Engineer: This site poses a mixed chemical problem. Much of it is greasy, with leucines, isoleucines, valines, a proline and a methionine, but lysines, glutamates and histidines sit among them. A binder has to cover the oily part without leaving charges poorly matched. The target is shikimate kinase from Hypocreomycetidae, an enzyme of the pathway that makes aromatic amino acids. The binder is a 66-residue minibinder, and it meets the target through its helices 2 and 3.
Target sequence: MPCFVYINGYPDIGKLTIAKELQQLLPSSKIYHNHLLIDPIDALVERSSPGYHEMRTVLRRHVLNEIATSEYTKDTTWIFTDARDASAAGEMGAKDYEAAARKRDVSLISIVLECEIEENIRRATNPARNQSISAKLTDETILRPILDKESIYRFGNVTELVLDVTKLSSEEAALRIEEHVDRLTACP
Starting binder sequence: DRDDDDDDDDEYDEEYERIAELLEEIFELRQSGDDSPDSPRELEKLFKEAARALLEYQERQAEQIQ

Co-folded model of the target and the binder:
């Protein structure tokens, strides 16, 4: 049974790596990878420009509408990654995915990844350990205030999984998420 | 691998350049101040085309993962 899986967490926690592992475990699944949207906009419009954030928001909503209404993807399980805090803007962004799931008439399964702050910083600032292909925030002076001050948005419903990944590999985290998704989609 | 230096970058970027052209047209139409009756419909069409192109491009990138 198709669903939307929304993986939310702080920067550098390993969301995309976990999503790639999860895709290999979930049949007929695809990843929505937000950097493809961001990069062309960044090439055209300065981040400080009026309307930059509106353009990203409007385009995101059109992408989500295509995902929610296309016959091409009606049987696809979509895996999203995001870094939304509990601010009003963060809540708005997260709720766009819930609205898309409702429009497609599928469940949104929210996954909140947690990691102890010092472990998250260690992963982000160790240049020899995690030189993955994704651009990531490696500057502790920028990352630590985010981890210290900002709470990650939670939907707070019974289907939401909060998963501490401090001592899990990306493969172990993906298996835990897949088990959670299977319980929710195999037996209504 | 030195295939990264292959000169077909211009050609493999056609799909990406189309996305960039659509976004540029959107940006120009929003900045023009032309409030003709067709402007909101044209913006909607351009955003839909950009979203479809992004999804198609992203799907091809994801499927090429071994």
């Amino acid at each position: 049974m198709p669903c939307f899986v929304y993986i939310n967490g702080y920067p550098d926690i390993g969301k995309l790596t976990i999503a790639k592992e999860l895709q290999q475990l979930l049949p007929s699944s695809k990843i929505y990878h937000n950097h493809l949207l961001i990069d062309p906009i960044d090439a055209l419009v300065e981040r400080s420009s009026p309307g930059y954030h509106e353009m990203r928001t409007v385009l995101r909503r059109h992408v989500l509408n295509e995902i929610a209404t296309s016959e091409y993807t009606k049987d696809t399980t979509w895996i999203f990654t995001d870094a939304r805090d509990a601010s009003a803007a963060g809540e708005m962004g997260a709720k766009d995915y819930e609205a898309a799931a409702r429009k497609r008439d599928v469940s949104l399964i929210s996954i909140v990844l947690e990691c102890e702050i010092e472990e998250n910083i260690r992963r982000a600032t160790n240049p020899a350990r995690n030189q993955s292909i994704s651009a990531k925030l490696t500057d502790e002076t920028i990352l630590r205030p985010i981890l210290d001050k900002e709470s990650i948005y939670r939907f707070g419903n019974v289907t939401e999984l909060v998963l501490d990944v401090t001592k899990l590999s990306s493969e172990e985290a993906a298996l835990r998420i897949e088990e959670h998704v299977d319980r929710l989609t195999a037996c209504p | 691998d030195r295939d990264d230096d292959d000169d077909d970058d211009d050609e493999y970027d056609e799909e990406y350049e189309r996305i960039a052209e659509l976004l540029e047209e959107i940006f120009e139409l929003r900045q023009s101040g032309d409030d003709s009756p067709d402007s909101p419909r044209e913006l909607e069409k351009l955003f839909k085309e950009a979203a479809r192109a992004l999804l198609e491009y992203q799907e091809r990138q994801a499927e090429q993962i071994q």
Each mutant is compared with the best design so far, and the starting design holds that place first.

Analyst: One caution applies throughout: the structures and the binding effects discussed here come from calculation, and no experiment has tested them.

Engineer: Take L23Y on the binder's helix 2 together with L55T on its helix 3. How does that mutant do?

Analyst: It ranks far lower, so the starting design stays the best. In that design, the binder's L23 rests against the target's P40 and M55, while L55 covers V63, E66 and I67. The mutant's prediction settles on no clear docked arrangement, so there are no new contacts to compare. Both mutations put a hydroxyl where there was a purely greasy side chain, which probably suits this oily surface less well, but the pair can't be separated.

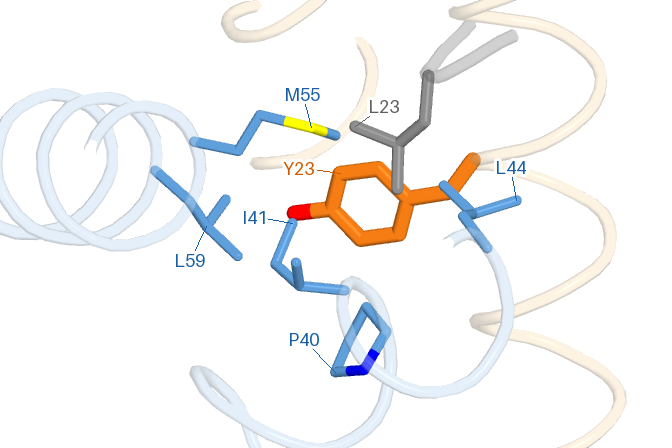
Close-up of L23Y, with the old side chain in gray, the new one in orange and the target's P40, I41, L44, M55 and L59 in blue. Throughout, dashed lines are the polar contacts of just the one model drawn; only those that persist from model to model count as bonds in the text.

Engineer: What about L23Q with I26D, both on helix 2?

Analyst: Predicted binding is greatly reduced, and the best design so far is unchanged. L23 touches the target's P40 and M55, and I26 also lies against M55. Again the model finds no reliable pose. A likely reason is that a polar amide and a negative charge replace two greasy side chains facing a proline and a methionine.

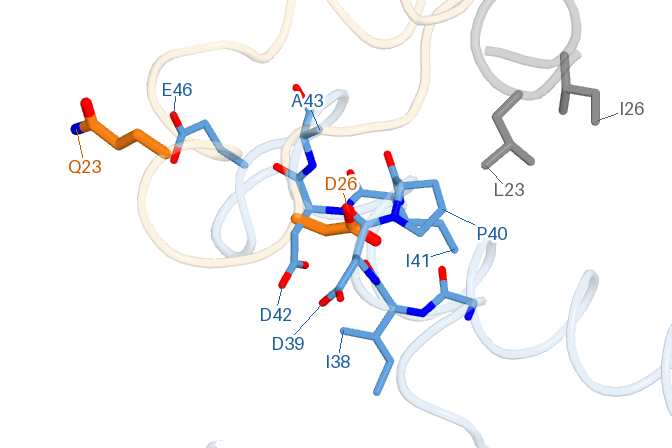
Close-up of L23Q and I26D, with the mutant laid onto the earlier design's pose, near the target's L37, I38, D39, P40, I41, D42, A43 and E46.

Engineer: Next is F27I on helix 2, paired with E44D on helix 3.

Analyst: This mutant is a better predicted binder and becomes the best design so far. F27 met only the target's V45, whereas I27 reaches L44, V45 and M55. The binder's L23 also picks up the target's L44. Position 44 has only slight contact with the target's H62 before and after. The smaller, branched isoleucine may fit this greasy patch better than the phenylalanine, though E44D could contribute too.

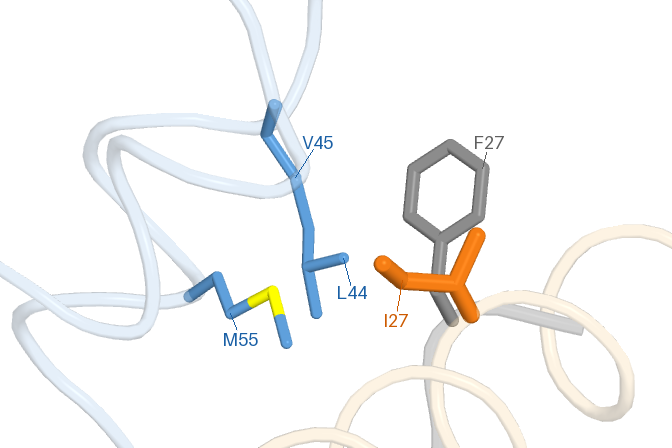
Close-up of F27I beside the target's L44, V45 and M55.

Engineer: Now Y16F on helix 2 and F47L on helix 3.

Analyst: The pair is predicted to be strongly deleterious, so it isn't carried forward. F16 still rests on the target's P40, as Y16 did. L47 keeps V58 and H62 but loses L59, and the binder's L23 lets go of M55. Some contacts appear as well: R30 packs against E54, and D44 hydrogen-bonds to H62. Leucine is smaller than phenylalanine and has no ring, which may leave this spot less well filled.

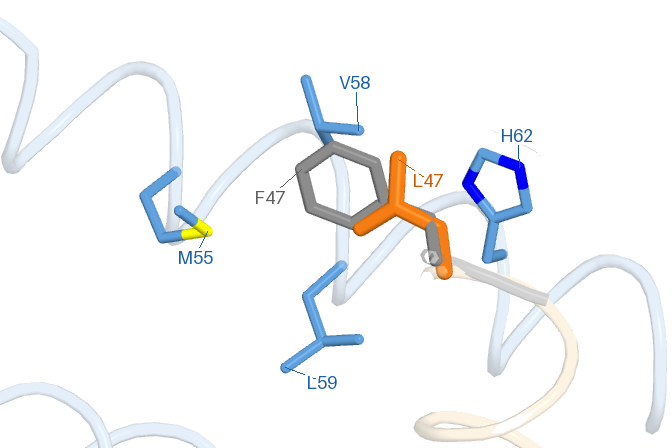
Close-up of F47L beside the target's M55, V58, L59 and H62.

Engineer: And F47L again, this time with E24R on helix 2?

Analyst: A large predicted loss; the best design so far stays in place. R24 still packs on the target's L44, as E24 did. L47 keeps L59 and H62 but gives up V58. The whole pose shifts: Y16 and I19 leave the target's P40, and L23 leaves L44. The binder's Y12 gains contacts with L36 and D39, and the side chain of Y16 hydrogen-bonds to the backbone of L36. Losing the ring at 47 is again a plausible cause, but E24R also reverses a charge, so the blame can't be assigned.

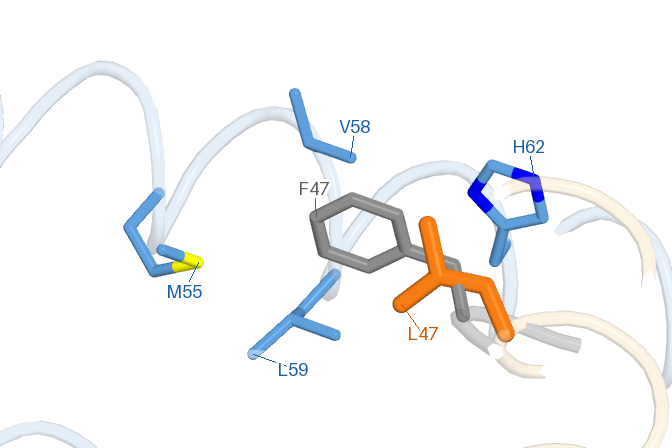
Close-up of F47L, here made alongside E24R, with the target's M55, V58, L59 and H62.

Engineer: Consider A20L on helix 2 with E56R on helix 3.

Analyst: Predicted binding is improved, and this mutant becomes the best design so far. A20 made only slight contact with the target's L44, while L20 packs on both P40 and L44. R56, like E56, has no steady contact with the target. Elsewhere, D44 gains a hydrogen bond to H62, and L54 packs on L36 and L37. The added greasy surface at position 20 is the likeliest source of the gain, though E56R hasn't been tested apart from it.

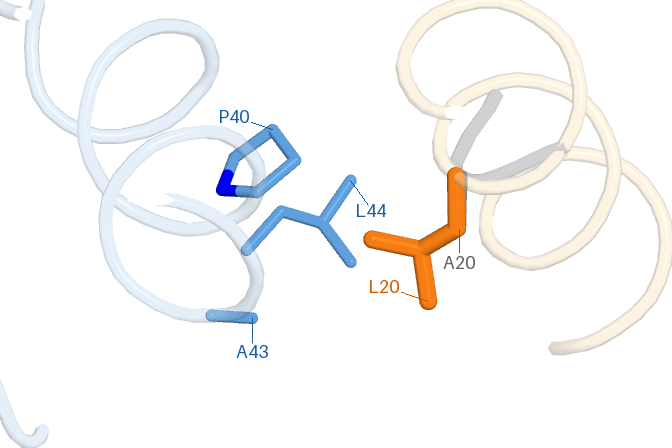
Close-up of A20L beside the target's P40, A43 and L44.

Engineer: How about K48T and A62N, both on helix 3?

Analyst: Predicted binding is essentially unchanged, so the best design so far is kept. Position 48 only grazes the target's H62 and E66, with either side chain. N62 gains a hydrogen bond to the backbone of I31, but Q58 gives up its own bond there and makes one to the backbone of H33 instead. F47 also adds contact with M55. One polar contact seems to have been swapped for another, which may be why little changes.

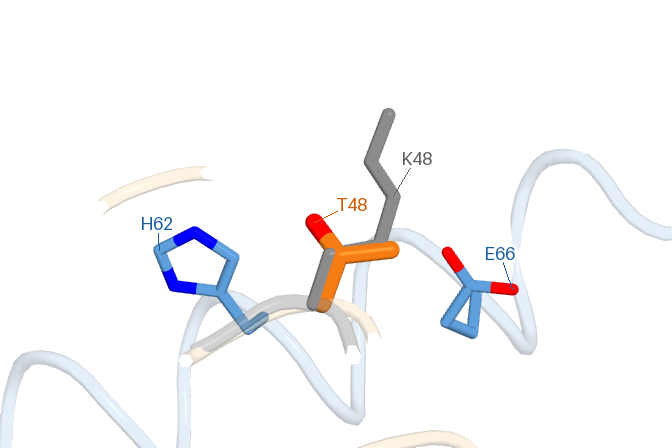
Close-up of K48T beside the target's H62 and E66.

Engineer: The same lysine can become greasy: K48M, made with L55Q.

Analyst: That mutant is a far poorer predicted binder, and the best design so far stands. K48 had little contact to lose, but L55 packs on the target's Y32, V63, E66 and I67. No trustworthy pose emerges for the mutant. Placing a polar amide where leucine covers greasy residues is a plausible cause, though K48M may also play a part.

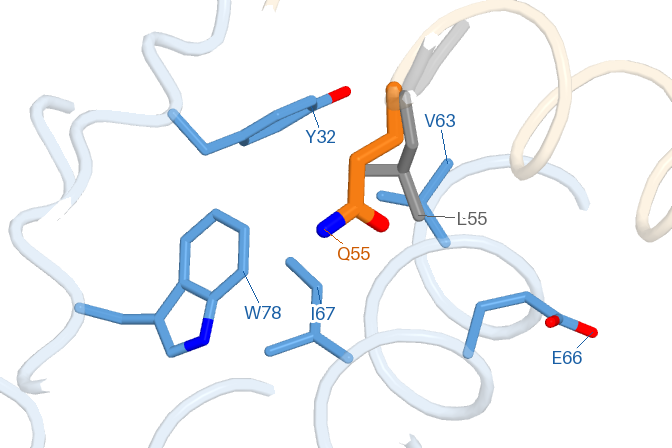
Close-up of L55Q, with the mutant laid onto the earlier design's pose, near the target's Y32, V63, E66, I67 and W78.

Engineer: Try Y16D on helix 2 and D44Q on helix 3.

Analyst: It ranks lower, by a clear margin though not a drastic one, and is set aside. Y16 packs on the target's P40, but D16 holds no steady contact. D44 hydrogen-bonds to H62, while Q44 only brushes it. L54 also loses L36 and L37. A small charged side chain is a poor substitute for an aromatic ring against proline, but the lost hydrogen bond could matter as well.

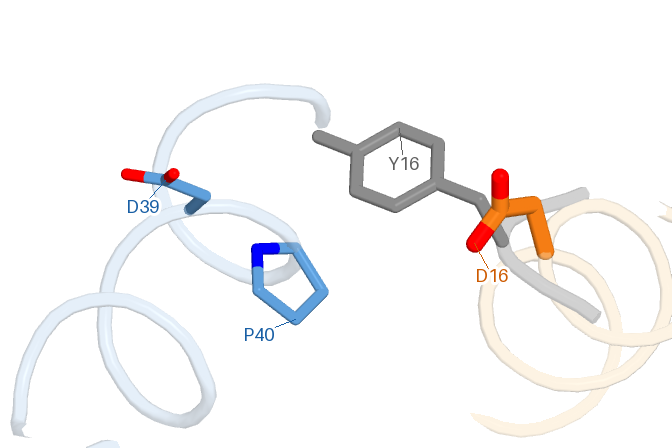
Close-up of Y16D beside the target's D39 and P40.

Engineer: What happens with A51Y and R52N, neighbors on helix 3?

Analyst: Predicted binding drops sharply, so the best design so far remains. A51 touches the target's H62 and V63; Y51 reaches V63, E66 and I67 instead. R52 packs on E66 and forms a salt bridge with it, and N52 keeps neither. D44 loses its bond to H62, and L23 trades I41 and L44 for L59. F47 gains M55 and L54 gains Y32, so contacts alone don't settle the matter. The loss of positive charge opposite E66 may contribute, as may the bulk of tyrosine.

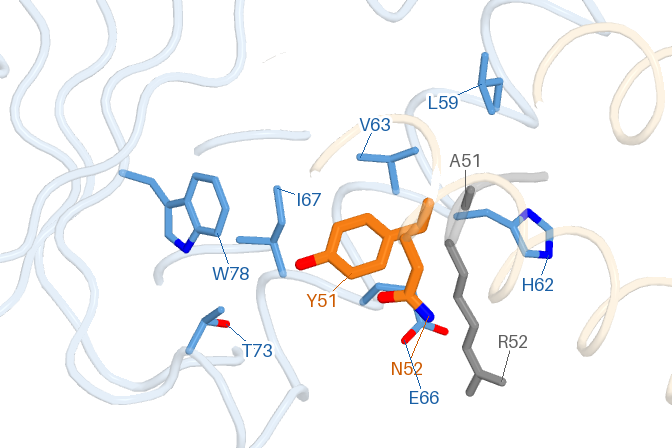
Close-up of A51Y and R52N near the target's L59, H62, V63, E66, I67, T73 and W78.

Engineer: K48T again, now with I65L on helix 3?

Analyst: The pair is predicted to be neutral and doesn't displace the best design so far. T48 skims the target's H62 and E66 just as K48 does, and L65 packs on K20 as I65 did. Isoleucine and leucine are similar in size and greasiness, so a small effect is unsurprising.

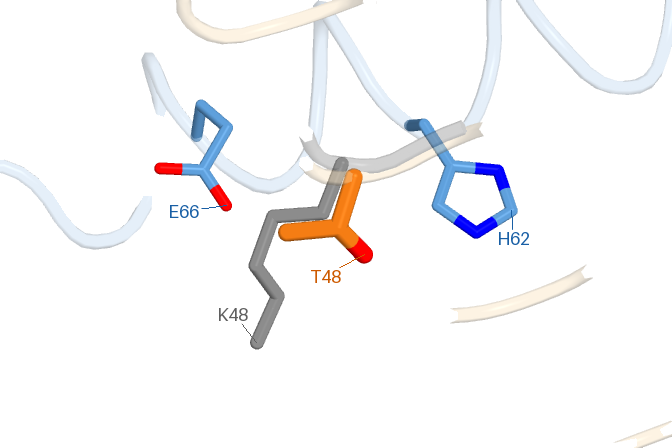
Close-up of K48T, here made alongside I65L, with the target's H62 and E66.

Engineer: Then F47Y with Q58G, both on helix 3.

Analyst: There is no real predicted change, and the best design so far is retained. Y47 keeps V58, L59 and H62 and adds M55. Q58 hydrogen-bonds to the backbone of the target's I31 and packs on I31 and L36, whereas G58 merely grazes L36. L54 also loses L36. Tyrosine preserves the ring at 47, which may help offset what glycine gives up, but the two effects can't be told apart.

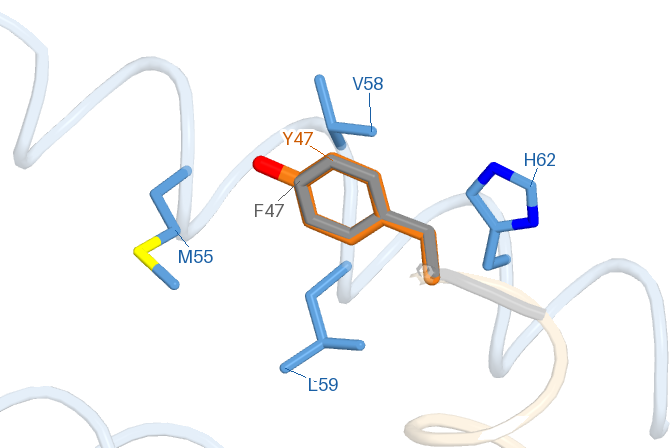
Close-up of F47Y beside the target's M55, V58, L59 and H62.

Engineer: Y16F returns, this time with L43I on helix 3.

Analyst: This mutant ranks about level, and the best design so far holds. F16 packs on the target's P40, as Y16 does, and adds D39. Position 43 has no steady target contact either way. F47 gains M55 and L54 gains Y32, while I27 loses V45. The aromatic ring at 16 appears to matter more than its hydroxyl. That also makes F47L the stronger suspect in the earlier pairing with Y16F.

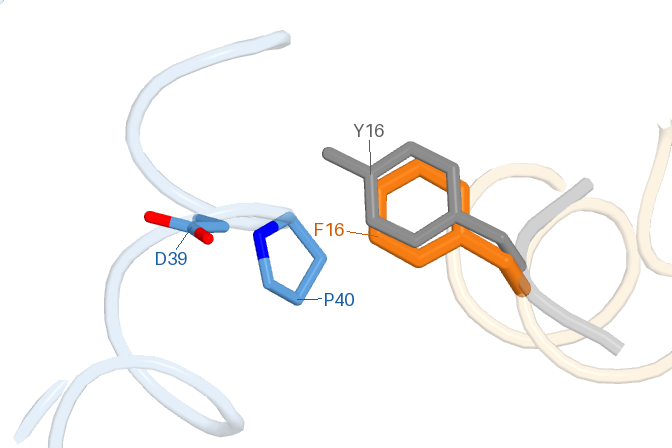
Close-up of Y16F beside the target's D39 and P40.

Engineer: What of I27L on helix 2 with L55A on helix 3?

Analyst: It is a much poorer predicted binder, so nothing is carried forward. I27 packs on the target's L44, V45 and M55, and L55 on Y32, V63, E66 and I67. The mutant yields no dependable pose. Alanine is much smaller than leucine and probably leaves the second patch under-covered; whether I27L also hurts is unresolved.

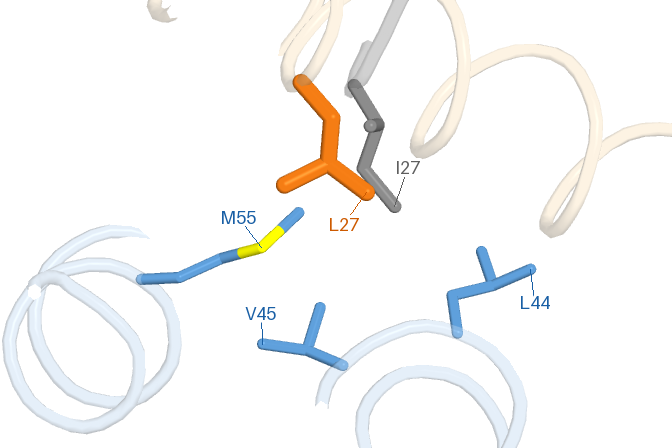
Close-up of I27L beside the target's L44, V45 and M55.

Engineer: And D44N with R52K, both on helix 3?

Analyst: Predicted binding is effectively the same, and the best design so far keeps its place. N44 still hydrogen-bonds to the target's H62. K52 still packs on E66, although the salt bridge is no longer seen. Lysine does keep the positive charge, which may explain why the change is tolerated.

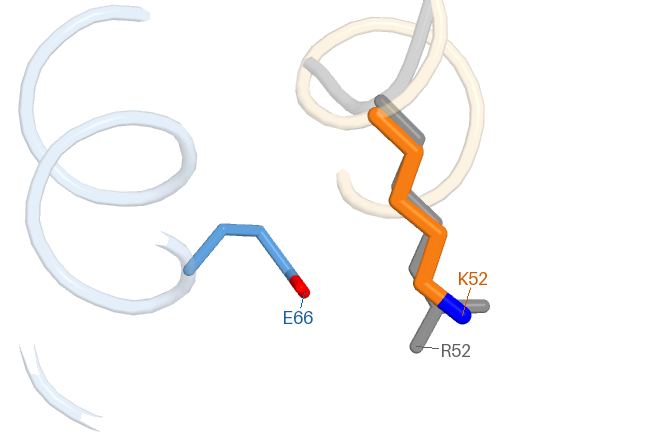
Close-up of R52K beside the target's E66.

Engineer: Which design stands at the end, and how does it compare with the start?

Analyst: The overall best carries F27I, E44D, A20L and E56R. It ranks far higher than the starting design, and its predicted interface is a confident one.
Final binder sequence: DRDDDDDDDDEYDEEYERILELLEEIIELRQSGDDSPDSPRELDKLFKEAARALLRYQERQAEQIQ

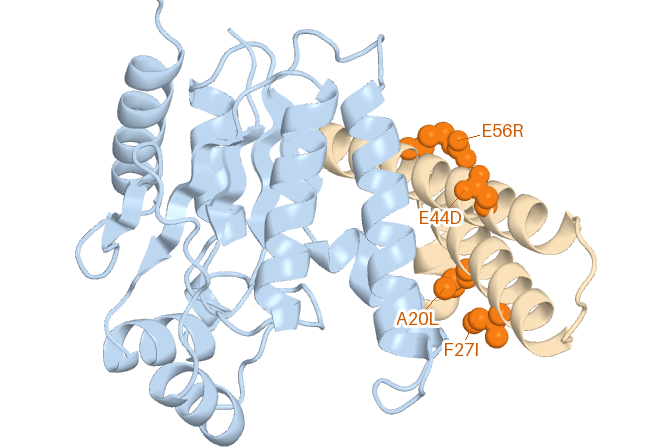
The whole final complex, with the target in pale blue, the binder in pale orange and the side chains that differ from the start as orange spheres.

Engineer: So what does this target want from a binder?

Analyst: The predictions favor two greasy helix faces with a few well-placed polar contacts. On helix 2, positions 16, 20, 23 and 27 cover the target's P40, L44, V45 and M55. Position 16 favors an aromatic ring, 20 and 23 favor leucine, and 27 favors isoleucine over phenylalanine. Polar or charged replacements at 16, 23 and 26 appear only in pairs that lose.

On helix 3, position 47 favors phenylalanine or tyrosine against V58, L59 and H62; both pairs containing leucine there fall sharply. Position 55 favors leucine against V63, E66 and I67, since threonine, glutamine and alanine all appear in badly losing pairs. None of those was tested alone, so the pattern is suggestive rather than proven.

Among the polar positions, 52 favors a positive charge near E66, and 44 favors aspartate or asparagine, which can bond to H62. Position 48 accepts threonine. What to avoid, on these predictions, is polarity or lost bulk in the greasy core, and probably a large side chain in place of A51.